The binder, a nanobody, covers a face of a cold-shock protein from Cellvibrionales where several strands present aromatic side chains among charged residues and neighbouring loops. All structures and binding outcomes described here are computed, and none has been measured.

Target sequence: MNLSNVSFSLPRRRKAAEGREIGTVKWFSGSKGFGFITRDNGEEIFVHFRSMQKDSKRLGPGLDVEYAIVEGDKGPEAADVVVV

Starting nanobody: QVQLQESGGGLEQPGGSLRLSCATSGVTSDLLGLGWYRQAPGKQRELVATFGPDDEIYYADFVEGRFTISRDNAKNTVYLQMNGLRPEDTAVYYCHALLLRIDRWGSSDYWGQGTQVTVSS

Predicted structure:
């Protein structure tokens, strides 16, 4: 065993439902009404507050979320965002 | 140009305290985050504590109430008060700023040079 990082890997994330991804909130502003999620590939995807379920918990950096990807005017956007 | 300069790291005993400071300059637009990350040898860089875009504060779970982030806007400085230090807190601590990129869809990360915190075992 090396230094362990190897360690054992804990389960990293739950597997996303078909057609969806799991990512991690990079930032979200309630006052601006939007934020960004970091995808597994390191890219960022936009999230508007209206794409969250109405009773969703507040998004903040480090929170894992599951979402669908739709095409928006400025590129891909997260839709139907659920905290996991 | 955004500049971040950390200070305050050093060697401590378990249970000891340190206060990190980060002087900031060149921040001219929407600041989405300002805070601290750390990286121990062989590990990924991880969030410790940060102010978010609405001045709300976020702490990583491992902080467990031991660290406190604060800022002095008049001095353009963000601080991390670290109490109850443990050997696993040994890492390089980085000041981090996140700015909105208006001309691009996204945000930009800015990092200081890092300050070493070492807690003896």
């Amino acid at each position: 065993m090396n230094l362990s990082n190897v360690s054992f890997s804990l389960p990293r994330r739950r597997k996303a439902a078909e057609g969806r991804e799991i990512g991690t909130v990079k930032w979200f502003s309630g006052s601006k009404g939007f934020g960004f999620i970091t995808r597994d590939n390191g890219e960022e995807i936009f999230v508007h507050f209206r794409s969250m379920q109405k009773d969703s918990k507040r998004l903040g950096p480090g929170l894992d979320v599951e979402y669908a990807i739709v095409e928006g005017d400025k590129g891909p956007e997260a839709a139907d965002v659920v905290v996991v | 140009q955004v500049q971040l300069q950390e200070s305050g790291g050093g060697l401590e005993q378990p249970g000891g305290s340190l206060r990190l400071s980060c002087a900031t300059s060149g921040v001219t637009s929407d600041l989405l985050g300002l805070g601290w990350y750390r990286q121990a040898p062989g590990k990924q860089r991880e969030l410790v504590a940060t102010f978010g875009p609405d001045d709300e504060i976020y702490y990583a779970d491992f902080v467990e109430g031991r660290f406190t982030i604060s800022r002095d806007n008049a001095k353009n400085t963000v601080y991390l008060q670290m109490n109850g230090l443990r050997p696993e807190d040994t890492a390089v601590y980085y000041c981090h700023a996140l700015l909105l990129r208006i001309d691009r869809w996204g945000s930009s990360d800015y990092w200081g040079q890092g300050t070493q915190v070492t807690v003896s075992s």

Residues are numbered sequentially along each chain, without an antibody numbering scheme, and every replacement is in the binder. At the start, CDR1 meets target W27 and K32, and CDR2 meets target S29 to S31, G60 and P61. CDR3 lies across target K26, W27, F36, E44, F46 and K74. Each variant is made from the running best, initially the starting design, and compared with it.

Under the D30S+Y58F variant, predicted interaction with the target is essentially unaffected. In CDR1, serine gives up the salt bridge from binder D30 to target K32, while the CDR2 phenylalanine rests on target G60 and P61 as tyrosine did. Neither that salt bridge nor the tyrosine hydroxyl appears essential. The starting design remains the running best.

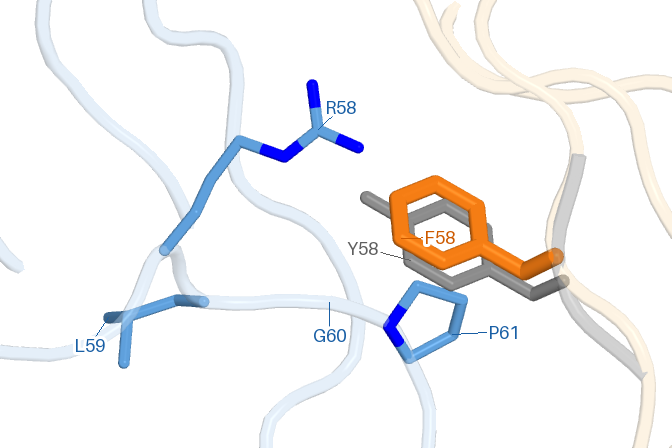
Binder Y58F beside target R58, L59, G60 and P61, with the old side chain in gray, the new one in orange and target residues in blue. Throughout, dashed lines are the polar contacts of just the one model drawn; a bond that most other predictions lack is treated as absent in the text.

Once L32Y+D109K is introduced, the nanobody is predicted to become a much weaker binder. Binder L32 in CDR1 lay against target W27, and binder D109 in CDR3 paired with target K26. The variant cannot be placed reliably, so its contacts are unknown, but a lysine facing K26 would replace attraction with repulsion, and tyrosine may crowd W27.

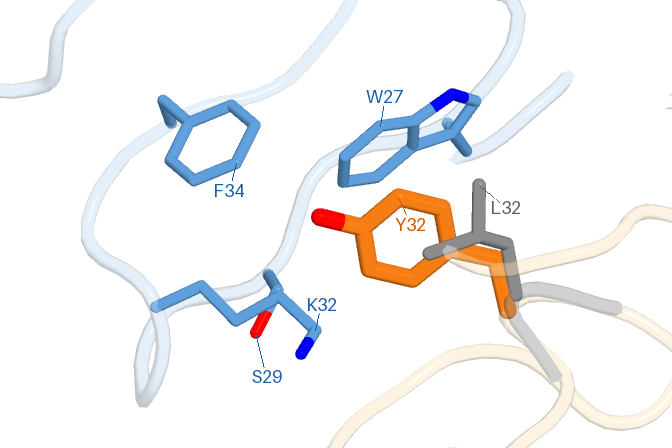
Binder L32Y, laid onto the earlier design's pose, with target W27, S29, K32 and F34.

With L32H+D54L adopted, the binder is expected to bind far more loosely. No dependable pose emerges. Histidine puts a polar ring where leucine met target W27, and leucine cannot make the hydrogen bonds that binder D54 in CDR2 formed with target S29, S31 and the G30 backbone. Either mismatch could be responsible.

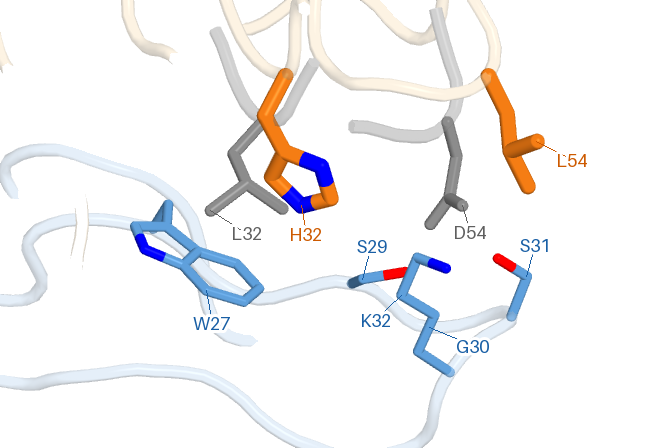
Binder D54L and L32H with target W27, S29, G30, S31 and K32.

Under D30N+S107T, modelled interaction with the target is disfavoured. Asparagine removes the charge that paired with target K32, while threonine adds a methyl group to the CDR3 serine that hydrogen-bonded to target K26 and E44. The pose is uncertain, and the earlier contacts do not readily explain the loss from such conservative replacements.

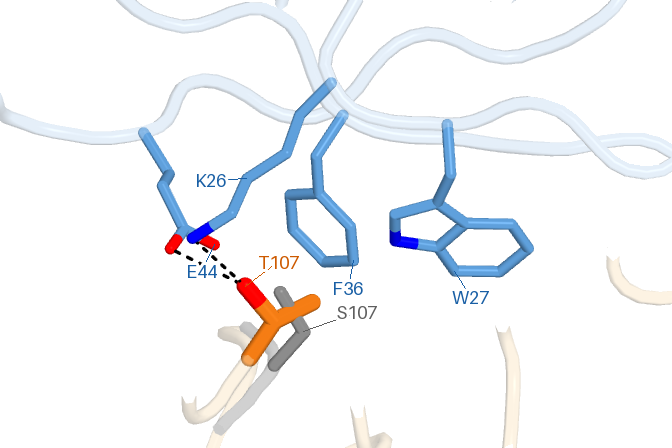
Binder S107T with target K26, W27, F36 and E44.

Introducing Y58W+W105R makes the nanobody a tighter binder in the prediction. The larger ring at binder position 58 extends its contact from target G60 and P61 to target R58 and L59. In CDR3, arginine gives up the tryptophan's contact with target F36, keeps F46 and K74, and adds a hydrogen bond to the K74 backbone. Broader packing and a donor able to reach a backbone carbonyl could both contribute. This variant becomes the running best.

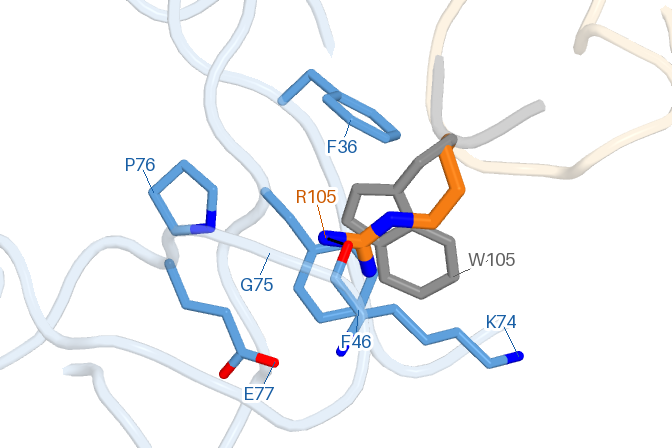
Binder W105R with target F36, F46, K74, G75, P76 and E77.

Once L98D+R105S is adopted, computed binding is far looser. Binder L98 in CDR3 lay against target K26 and W27, and aspartate brings a charge into that largely nonpolar contact. Serine is probably too short to follow arginine to the target K74 backbone. These readings rest on the earlier contacts, because the variant has no reliable pose.

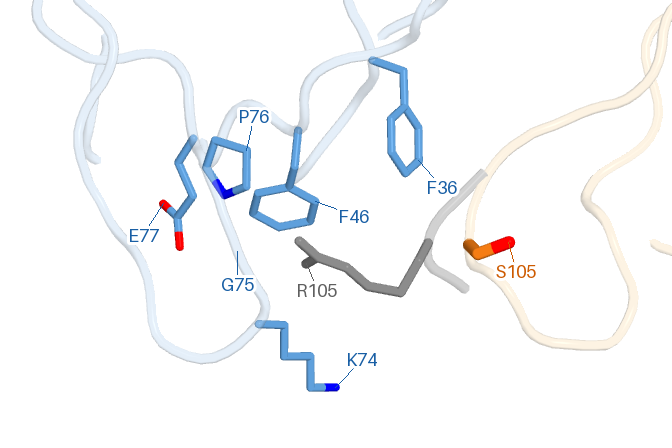
Binder R105S with target F36, F46, K74, G75, P76 and E77.

The R105H+D109V variant is predicted to disfavour interaction with the target. Histidine preserves the arginine's contacts with target F46 and K74, including the backbone hydrogen bond. Valine only grazes target K26, so the salt bridge disappears, and the backbone hydrogen bond from binder S107 to target E44 is also lost. The contacts point more towards position 109, although the pair cannot be separated.

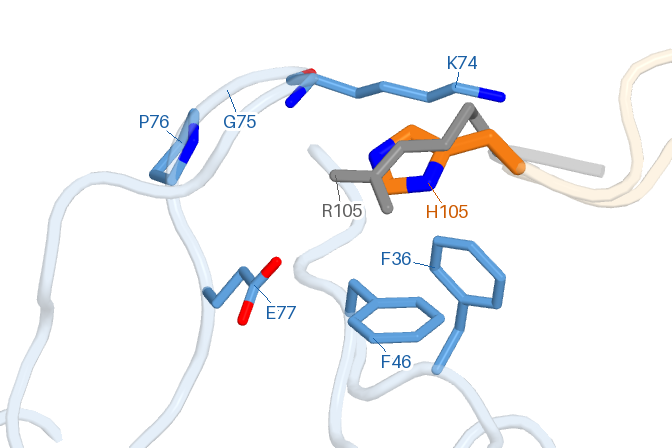
Binder R105H with target F36, F46, K74, G75, P76 and E77.

With R104G+S107T introduced, the nanobody is modelled as neither a tighter nor a weaker binder. Glycine in CDR3 removes a positive charge near target K32, along with packing on target F34. Threonine keeps the serine's hydrogen bonds and adds contact with target F36. Binder L32 and P53 gain interactions with target W27, while binder D54 and L98 each lose some contact. Gains and losses may cancel, and the running best is unchanged.

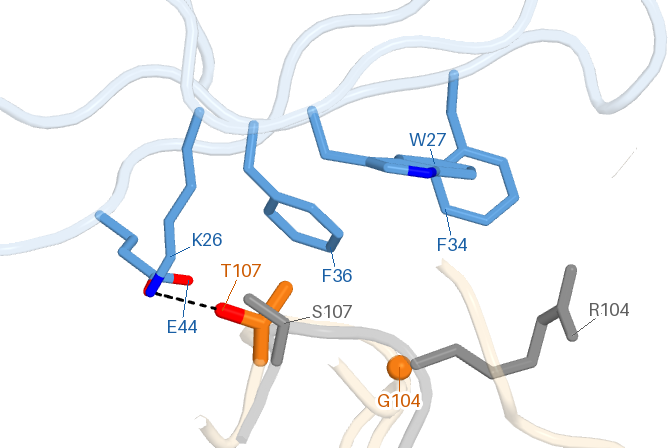
Binder S107T and R104G with target K26, W27, F34, F36 and E44.

Once L98V+R105N is adopted, the binder is expected to bind more loosely. Both side chains are shorter, and the pose shifts. Valine scarcely reaches target K26 and W27, while asparagine loses target F46 and K74 and only brushes F36. Binder D109 also comes close to the like charge of target E44. Reduced reach is a plausible cause.

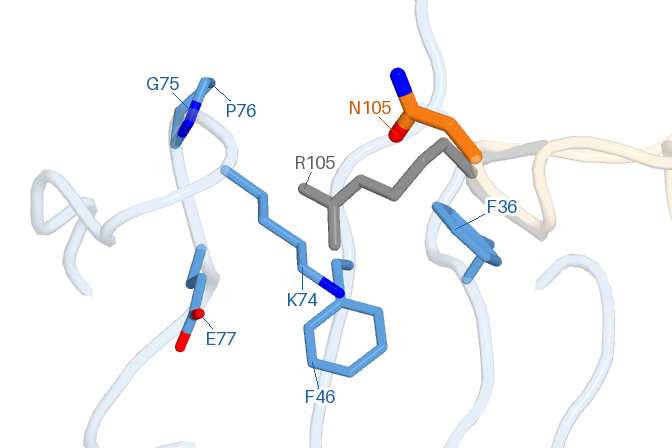
Binder R105N with target F36, F46, K74, G75, P76 and E77.

Under D54L+L98Y, predicted interaction is strongly disfavoured. The binder cannot be positioned with confidence. Leucine again removes the hydrogen-bonding group facing target S29 to S31, and tyrosine may be too bulky for the space beside target K26 and W27. Both variants containing D54L fare poorly, which suggests that this target loop prefers a polar partner.

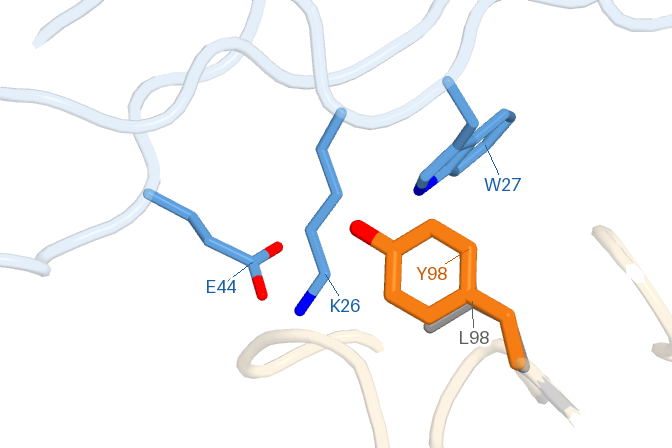
Binder L98Y, laid onto the earlier design's pose, with target K26, W27 and E44.

Once G52N+S107T is introduced, the nanobody becomes a tighter binder by computation. Asparagine in CDR2 lightly touches target W27 and F28, where glycine had no steady contact. Threonine retains the hydrogen bonds to target K26 and E44 and adds packing on F36. The pose shifts: binder P53 and D54 leave target S29, P53 settles on target W27 and K32, and the backbone of binder L32 hydrogen-bonds to W27. Because S107T brings no gain with its earlier partners, the benefit may depend on N52 or on the combination. This variant becomes the running best.

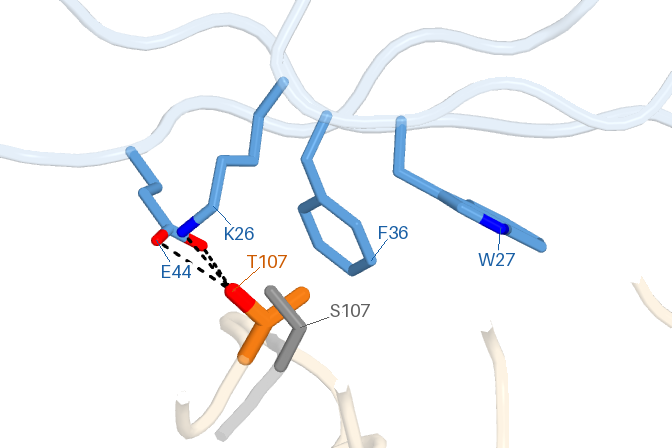
Binder S107T with target K26, W27, F36 and E44.

Adopting L98D+R104K makes predicted binding far looser. Lysine, like the arginine it replaces, makes only slight contact with target F36 and F46. Aspartate trades the leucine's packing on target W27 for a hydrogen bond to it and a salt bridge to target K26, while binder L32 loses its backbone hydrogen bond to W27. The new polar contacts may not repay the cost of taking a carboxylate out of water and giving up nonpolar packing.

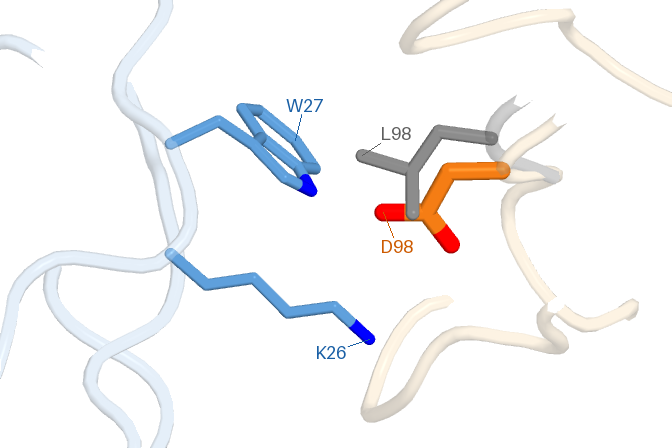
Binder L98D with target K26 and W27.

Under P53L+R105W, interaction with the target is expected to be disfavoured. Leucine in CDR2 keeps the proline's contacts with target W27 and K32, although binder D54 loses its hydrogen bond to target S31. Tryptophan packs against target F36, F46 and K74 but lacks the hydrogen bonds that arginine makes to the K74 and P76 backbone in the running best. Those bonds may be worth more than aromatic contact, and proline may help to shape CDR2.

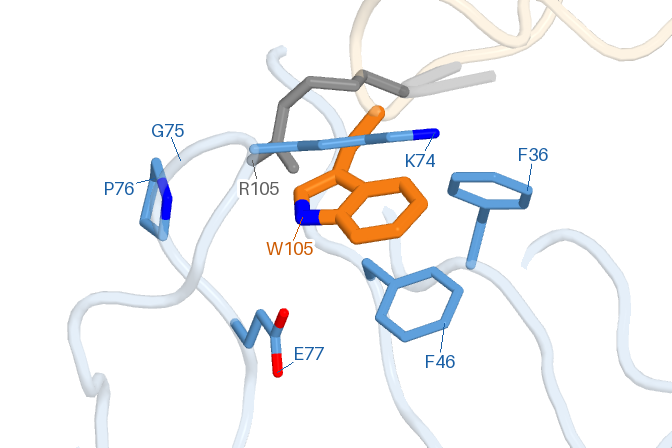
Binder R105W with target F36, F46, K74, G75, P76 and E77.

With L32F+P53I introduced, the nanobody is predicted to be a weaker binder. Phenylalanine keeps the leucine's interactions with target W27 and also reaches F34 and F36. Isoleucine retains target K32 but loses W27, which binder T50 now touches. The added contacts do not explain the decline, which may reflect the loss of proline's rigidity or a poorer fit of the larger ring.

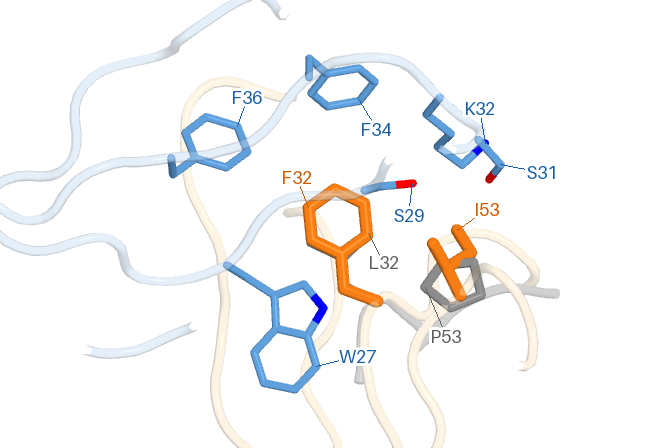
Binder L32F and P53I with target W27, S29, S31, K32, F34 and F36.

Once L98V+R105Y is adopted, modelled binding is much looser. Valine contacts target K26 instead of W27. Tyrosine lies against target K74 but loses G75 and both backbone hydrogen bonds. Two CDR3 attachments thus appear to weaken together, and new contacts from binder L32, T50 and D54 do not compensate.

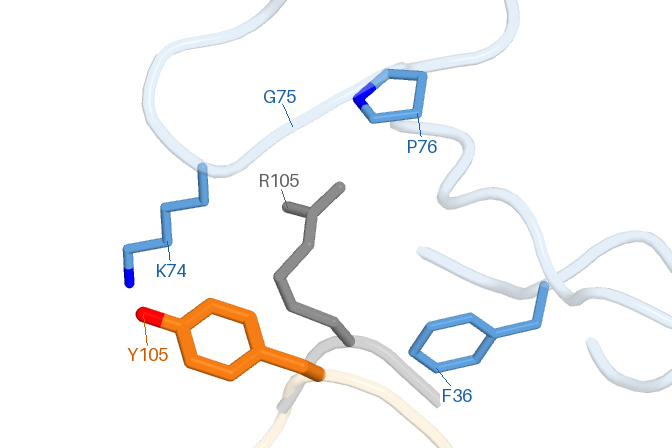
Binder R105Y with target F36, K74, G75 and P76.

Under G33N+P53R, computed interaction with the target is disfavoured. Asparagine in CDR1 hydrogen-bonds to target W27, which glycine only grazed. Arginine, however, loses the proline's contact with W27 and lies against target K32, a residue of like charge. Binder W58 also leaves target P61. The lost packing may outweigh the new hydrogen bond.

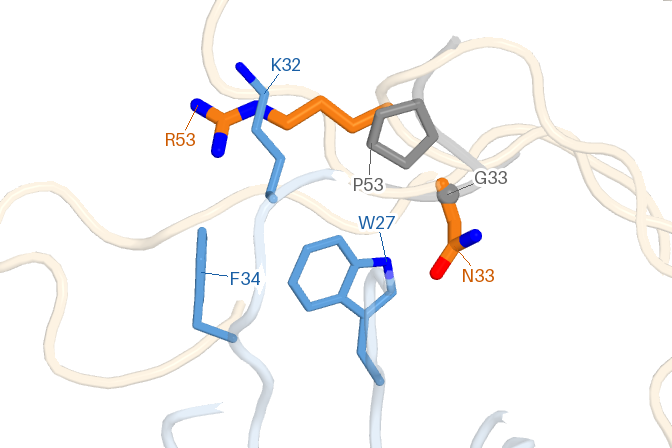
Binder P53R and G33N with target W27, K32 and F34.

Introducing G33L+L100S is predicted to make the nanobody a much weaker binder. Leucine at position 33 reaches target W27 and P61, but binder P53 loses both W27 and target K32, suggesting that the added bulk displaces it. In CDR3, serine makes no lasting contact where binder L100 covered target F36. Crowding at one aromatic residue and lost packing at another could both contribute.

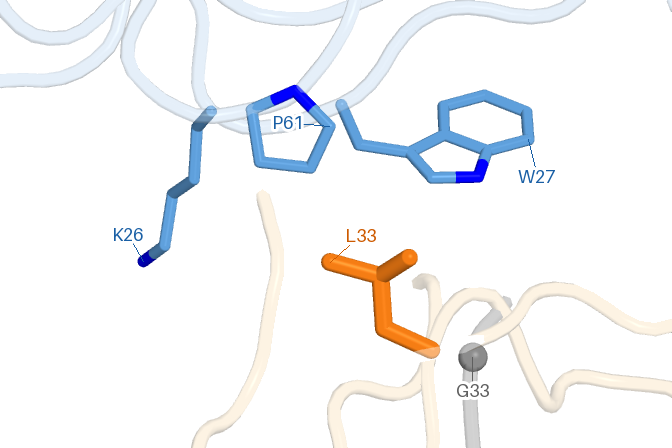
Binder G33L with target K26, W27 and P61.

The best design overall carries G52N+Y58W+W105R+S107T. It is predicted to bind far better than the starting design, and its modelled interface is moderately confident.

Final nanobody: QVQLQESGGGLEQPGGSLRLSCATSGVTSDLLGLGWYRQAPGKQRELVATFNPDDEIWYADFVEGRFTISRDNAKNTVYLQMNGLRPEDTAVYYCHALLLRIDRRGTSDYWGQGTQVTVSS

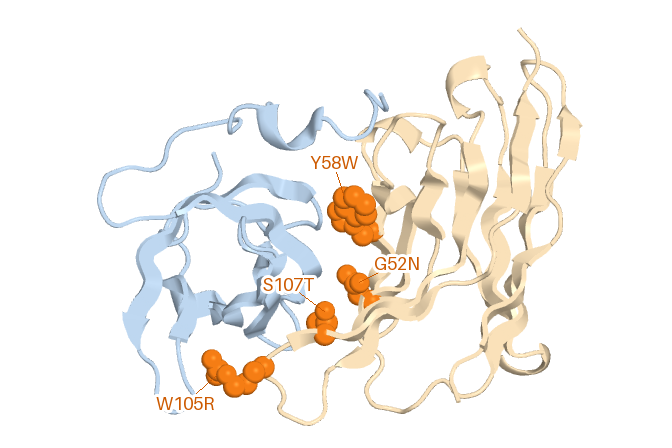
The whole final complex, with the target in pale blue, the binder in pale orange and the side chains that differ from the start as orange spheres.

Because every variant contains two replacements, preferences at single positions remain inferences. The predictions favour compact nonpolar side chains around the target's exposed rings: binder L32, P53 and L98 on target W27, and binder L100 on target F36. They favour a broad aromatic side chain, binder W58, over target P61, which framework residue L47 also touches. Around this packing, they favour a long hydrogen-bond donor, binder R105, for the backbone of target K74 and P76, and a small hydroxyl-bearing residue, binder T107, for target K26 and E44. Binder N52 accompanies T107 in the preferred pose, and aspartates at binder positions 54 and 109 suit target S31 and K26, respectively.

The predictions argue against charge or altered size at binder position 98, larger or polar rings at 32, added bulk at 33, and loss of the proline at 53 or the leucine at 100. They also disfavour removing either aspartate, or exchanging R105 for a shorter or aromatic side chain. Additional contacts are not enough when they come at the expense of the packing around target W27.